Client: An arginine on one of the target's helices meets several binder side chains at once. What surrounds it? The target is the tRNA-specific adenosine deaminase of Candidatus Hamiltonella defensa: MNIKTLPAPDSELDHHYWMRHALSLAEQAQASGEVPIGAVVVVNNQSIGEGWNQSVMCHDPTAHAEIIALRQAGRHQKNYRLVNATLYVTLEPCMMCVGAIMHSRIRGLVYGAPDPKKGGVAFLTRMMNIQVKRIDIKTDVLSQTCSRMLVDFFQQRRREQKAQVLKK

The starting nanobody, numbered sequentially along its chain, is: EVQLLESGGGLVQPGGSLRLSCAASGRPVSSMILAWFRQAPGKERELVSEITPRGYTHYADSVKGRFTISRDNSKNTLYLQMNSLKPEDTAVYYCNAFPRVRGEFVEYWGQGTLVTVSS

Co-folded model of the target and the binder:
Amino acid sequence: MNIKTLPAPDSELDHHYWMRHALSLAEQAQASGEVPIGAVVVVNNQSIGEGWNQSVMCHDPTAHAEIIALRQAGRHQKNYRLVNATLYVTLEPCMMCVGAIMHSRIRGLVYGAPDPKKGGVAFLTRMMNIQVKRIDIKTDVLSQTCSRMLVDFFQQRRREQKAQVLKK
Amino acid sequence: EVQLLESGGGLVQPGGSLRLSCAASGRPVSSMILAWFRQAPGKERELVSEITPRGYTHYADSVKGRFTISRDNSKNTLYLQMNSLKPEDTAVYYCNAFPRVRGEFVEYWGQGTLVTVSS
Repeated sequence: MNIKTLPAPDSELDHHYWMRHALSLAEQAQASGEVPIGAVVVVNNQSIGEGWNQSVMCHDPTAHAEIIALRQAGRHQKNYRLVNATLYVTLEPCMMCVGAIMHSRIRGLVYGAPDPKKGGVAFLTRMMNIQVKRIDIKTDVLSQTCSRMLVDFFQQRRREQKAQVLKK
Repeated sequence: EVQLLESGGGLVQPGGSLRLSCAASGRPVSSMILAWFRQAPGKERELVSEITPRGYTHYADSVKGRFTISRDNSKNTLYLQMNSLKPEDTAVYYCNAFPRVRGEFVEYWGQGTLVTVSS
């Protein structure tokens, strides 16, 4: 019987395992017409918070995958400080989400694809010299899949918008 | 429950090709994240390639351009086409599936198939 197997914490296989979890949530967002971004907060090899982008369906500009996952994790732990947690997200967090991540005091941040246009991690660390040093940051986990999913989503969205304009 | 059975491993000379197959049962291959991992003697298991339900792929840098992951939904089978094989590709290759079962993600492994690339 092939049953769930969890890798050693913080190993390359551990990061791959949890990024696959975040990717599955991103596909859930895509199926709902949302930007395909997924996130999971992990402590002791267990998910304590999950999120996918819901800005459109919730009519909420802050309903990013990261924010939803952090809120669930806080409720689960009954504590806004998530000291031993790692956040996995398919796309580099924006400035808003990096701020939330810093407030959560999490130990680790792992993201799939960089976001050169709206990414907040590189901006805060290099441009503002703000200390993200207390967070272990890893990038480029399953980045090819994470990036392609976003590119295809926005390309399809542009095609749909053009088709709607032409019908008018 | 998902079961995975690999085949197609063997001995091949450098520069040669092999095609690995992984027959899946229990769930459609189109409904799961599927992957090939490999483990060389004395090394940690590593991701080789992955394909999502929607067909997005990922390749390790060491195999990109030489290996191709694909699937055949009618045969419920995952493939890995390995071209331009090198001695460093020698490993046991494992099929891997990551479905959501009763609201939880569960990871399934095949038994592995040995690929040996040697002069």

Consultant: That is target R20. Binder I33 and F98 lie against it, N96 hydrogen-bonds to it, and binder E50 and E107 form salt bridges with it. CDR2 also reaches a second helix, around target Q144 to D152. Every structure and binding effect here is computed, not measured.

Client: How do the first trial's changes, H58Q and Y59W in CDR2, affect the bound state?

Consultant: It is predicted to be stabilised, and this becomes the working design. Q58 keeps histidine's contacts with target L142 and Q144, and its flexible amide adds hydrogen bonds to the backbone of S143, Q144 and T145. W59 keeps tyrosine's backbone bond to Q144. The new bonds may explain the gain, but neither change is tested alone.

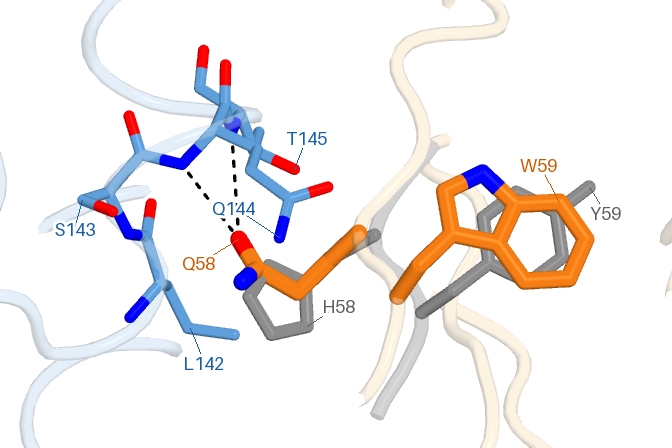
H58Q and Y59W beside target L142 to T145, with old side chains gray, new ones orange and target residues blue. These views use one predicted model apiece and draw its polar contacts as dashes; the text follows the consensus of the predictions, so the two can differ.

Client: What do I33P in CDR1 and F98L in CDR3 do to the interaction?

Consultant: Nothing notable; it is predicted to hold, and the working design stays. P33 only grazes target R20, where isoleucine rested. L98 keeps R20 but loses the ring's contacts with Y17 and H21, and binder E107 loses its salt bridge. Small gains in CDR2 may compensate.

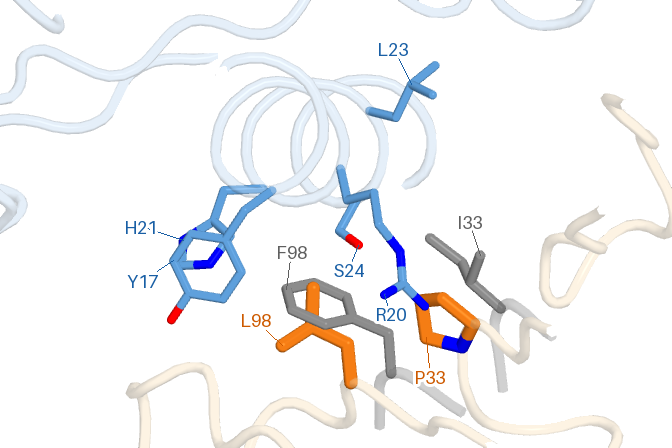
I33P and F98L near target Y17, R20, H21 and S24.

Client: Predict how P53A and Q58H affect complex formation.

Consultant: They should leave it about unaffected, so neither is kept. Histidine gives up glutamine's bonds to the target backbone. Alanine, which unlike proline has a backbone NH, gains a backbone hydrogen bond to target E27. Loss and gain may cancel.

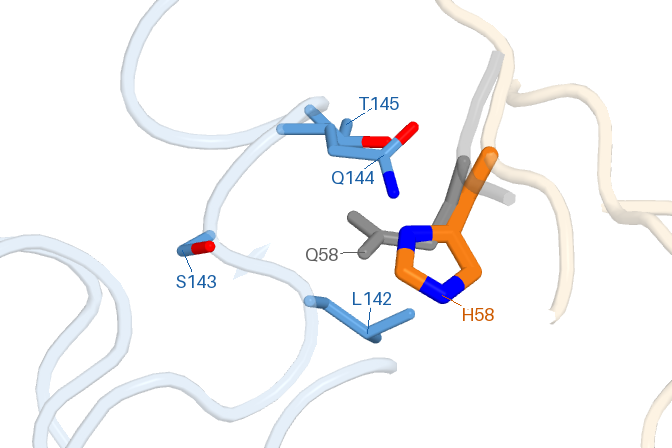
Q58H beside target L142 to T145.

Client: Claim: a variant with Y56L and E107K binds about as well as the working design. True or false?

Consultant: False; predicted binding is far worse. Binder Y56 lay along target T145, R148, M149 and D152, hydrogen-bonding to Q30 and D152, which leucine's side chain cannot do. Lysine puts a positive charge where E107 paired with target R20. Either could hurt, but no reliable pose emerges to inspect.

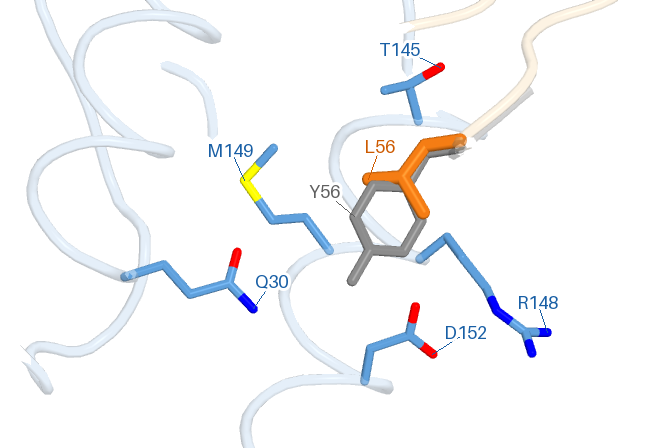
Y56L amid target Q30, T145, R148, M149 and D152.

Client: How does the bound state respond to Y56L with F98R?

Consultant: The model destabilises it greatly and finds no dependable arrangement. Besides removing the tyrosine, this trades the ring against target Y17, R20 and H21 for a positive charge that R20 may repel.

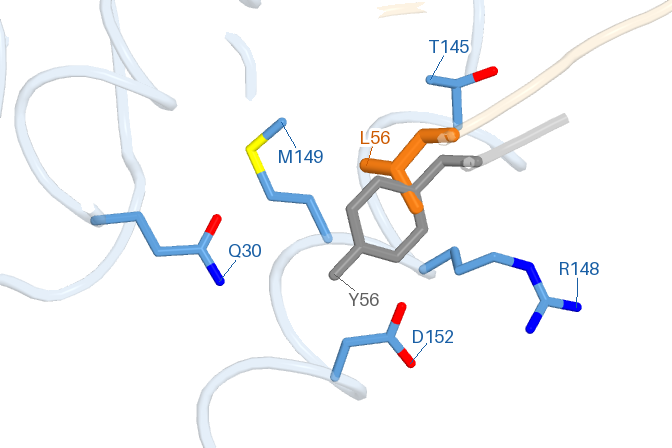
Y56L near target Q30, R148, M149 and D152.

Client: Say what A35L and E107D do to the interaction.

Consultant: They are predicted to loosen it sharply, leaving the pose uncertain. Binder A35 just brushes target R20, so leucine may crowd that spot. Aspartate keeps the charge of E107 but may be too short to reach R20.

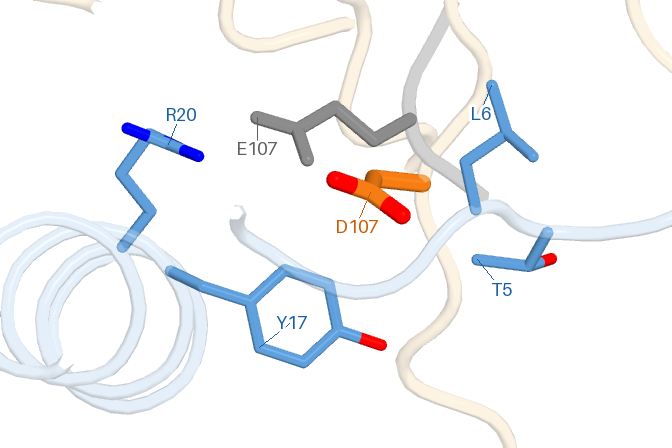
E107D near target Y17 and R20.

Client: What is the forecast for complex formation with Q58D and F98L?

Consultant: It is strongly disfavoured, with no trustworthy pose. F98L was tolerated alongside I33P, so suspicion falls on Q58D. Aspartate is short and charged, and cannot donate hydrogen bonds to the target backbone around Q144.

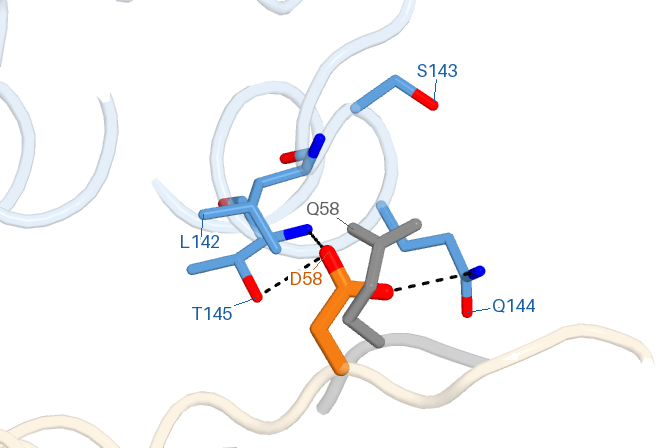
Q58D beside target L142 to T145.

Client: True or false: R54K with F98V leaves binding about equal?

Consultant: False; it is expected to be far weaker, and the model settles on no pose. Lysine keeps the charge of binder R54, which leaned on target Q30. Valine is probably too small to span target Y17, R20 and H21, though the blame cannot be divided.

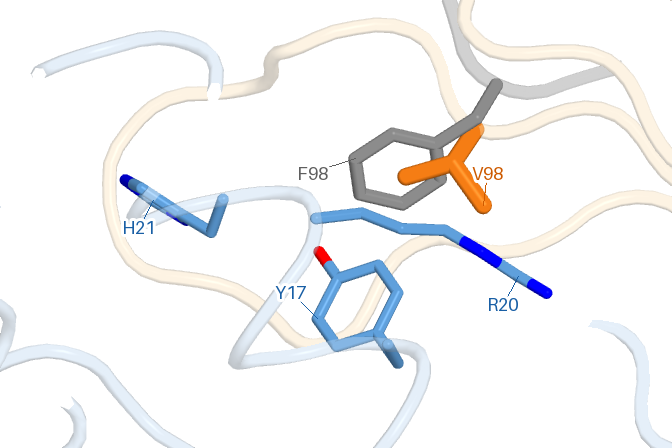
F98V facing target Y17, R20 and H21.

Client: How would you characterise the bound state with Y56L and N96L?

Consultant: It is heavily destabilised in the prediction. L56 still touches target T145, R148 and M149, but loses the bonds to Q30 and D152. L96 touches R20 without asparagine's hydrogen bond, and binder E50 loses its bond to target H16. Greasy contact seems a poor substitute for these polar links.

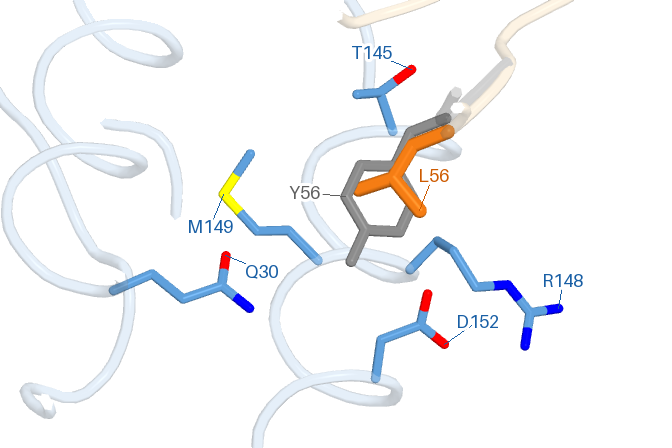
Y56L against target T145, R148 and M149, with Q30 and D152 nearby.

Client: What happens to the interaction with R54S and Y56M?

Consultant: The model loosens it drastically and offers no firm pose. Serine has little reach towards target Q30, and methionine lacks tyrosine's ring and hydroxyl. Every replacement of Y56 has fared badly, though always with a second change.

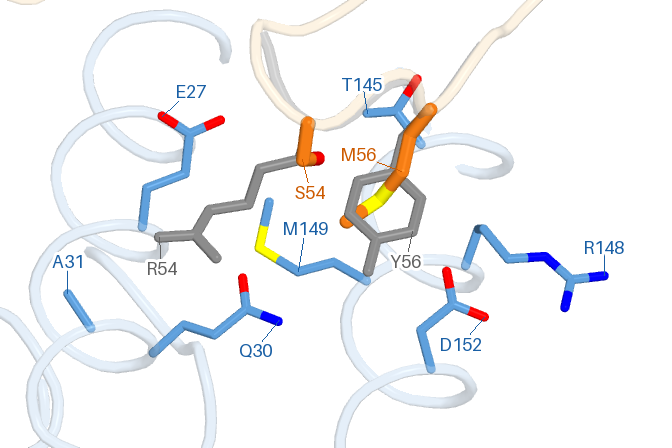
R54S and Y56M near target E27, Q30, M149 and D152.

Client: Predict complex formation with A35W and R54E.

Consultant: It is predicted to be strongly disfavoured, without a credible pose. Tryptophan adds great bulk near target R20, and glutamate brings a negative charge towards target E27. Crowding and repulsion are both plausible.

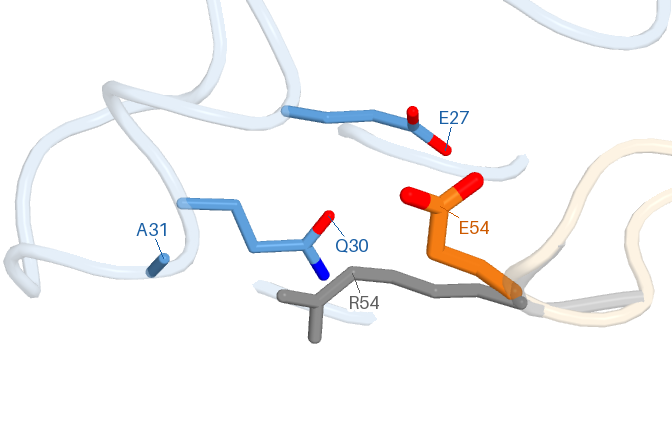
R54E, laid onto the working design's pose, near target E27, Q30 and A31.

Client: Claim: the I33N, R54G variant matches the working design. True or false?

Consultant: False; predicted binding is worse. N33 hardly meets target R20, and glycine gives up the contact with Q30. Binder Y56 also loses its bond to Q30, and binder R100 its salt bridge with the target's own E50. Lost packing at both changed positions may be the cause.

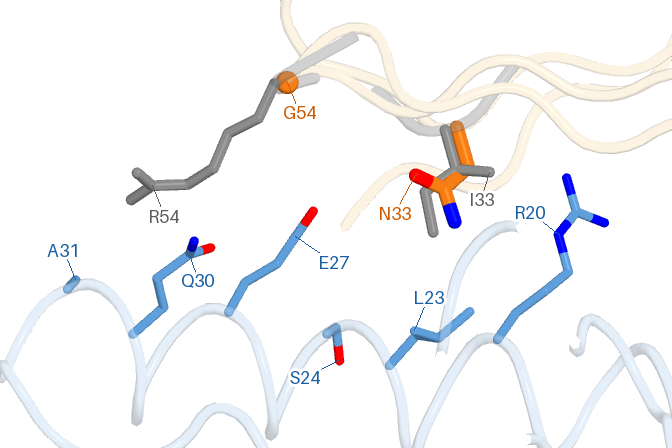
I33N and R54G near target R20, L23, E27 and Q30.

Client: What impact do binder E50D and F98W have on the bound state?

Consultant: A large predicted destabilisation, with the pose unresolved. Aspartate may fall short of target H16 and R20, both of which glutamate held. Tryptophan may be too large for phenylalanine's place.

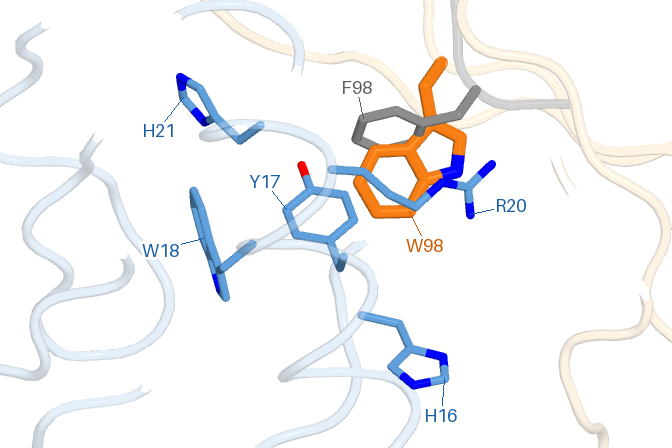
F98W near target H16, Y17, R20 and H21.

Client: Say what P53A and R54L do to the interaction.

Consultant: They are predicted to tighten it, giving a new working design. Both residues make backbone hydrogen bonds to target E27, and leucine rests against E27 and Q30, where arginine touched only Q30. Nonpolar packing there seems to suffice without a charge. Binder Y56 loses its bond to D152, so that bond appears dispensable.

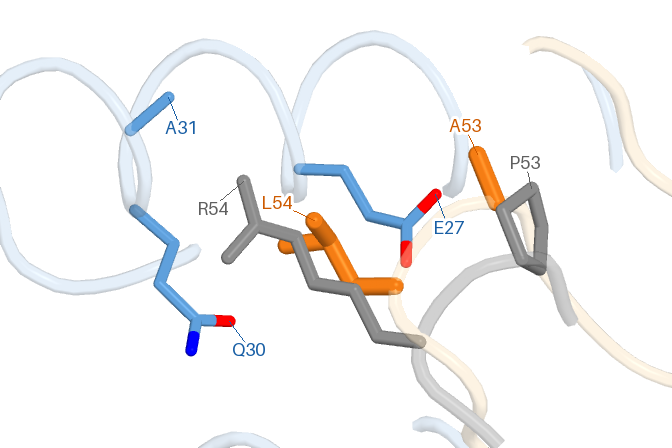
P53A and R54L beside target E27, Q30 and A31.

Client: What do you expect for complex formation with P99L and Y108A in CDR3?

Consultant: It is predicted to be favoured, and both changes are kept. Position 99 has no lasting target contact before or after. Y108 only skimmed target I3, alanine makes no steady contact, and other links to the target's N-terminus disappear. The contacts do not explain this gain.

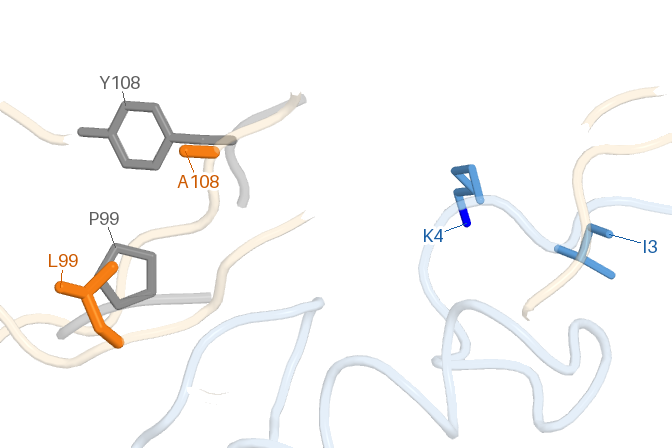
P99L and Y108A, with target I3 and K4.

Client: Which design is best overall?

Consultant: That one, carrying P53A, R54L, H58Q, Y59W, P99L and Y108A. It is predicted to bind far better than the start, with a confidently modelled interface: EVQLLESGGGLVQPGGSLRLSCAASGRPVSSMILAWFRQAPGKERELVSEITALGYTQWADSVKGRFTISRDNSKNTLYLQMNSLKPEDTAVYYCNAFLRVRGEFVEAWGQGTLVTVSS

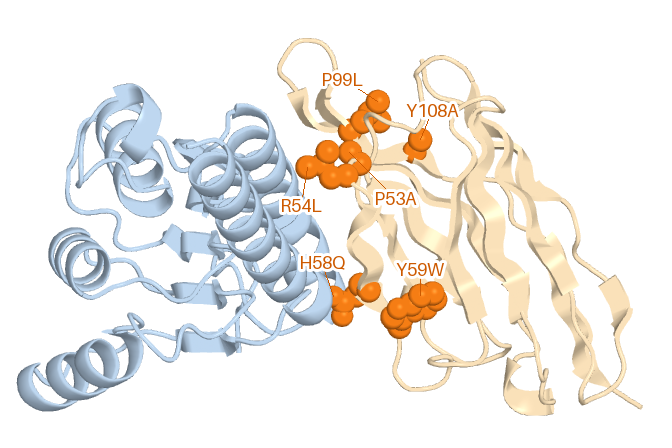
The final complex, with the target pale blue, the binder pale orange and the changed side chains as orange spheres.

Client: What does this target want from a binder?

Consultant: Around target R20, the predictions favour glutamates at binder 50 and 107, a hydrogen-bonding asparagine at 96, and packing from I33 and F98. In CDR2, they favour alanine at 53 and leucine at 54 against target E27 and Q30, tyrosine at 56 between the helices, and glutamine at 58 by the Q144 backbone, with histidine tolerated.

They argue against bulk at binder 35, shortened acids or added positive charge near target R20, acids at binder 54 or 58, and losing Y56. Because every change came in a pair, these individual preferences remain inferences.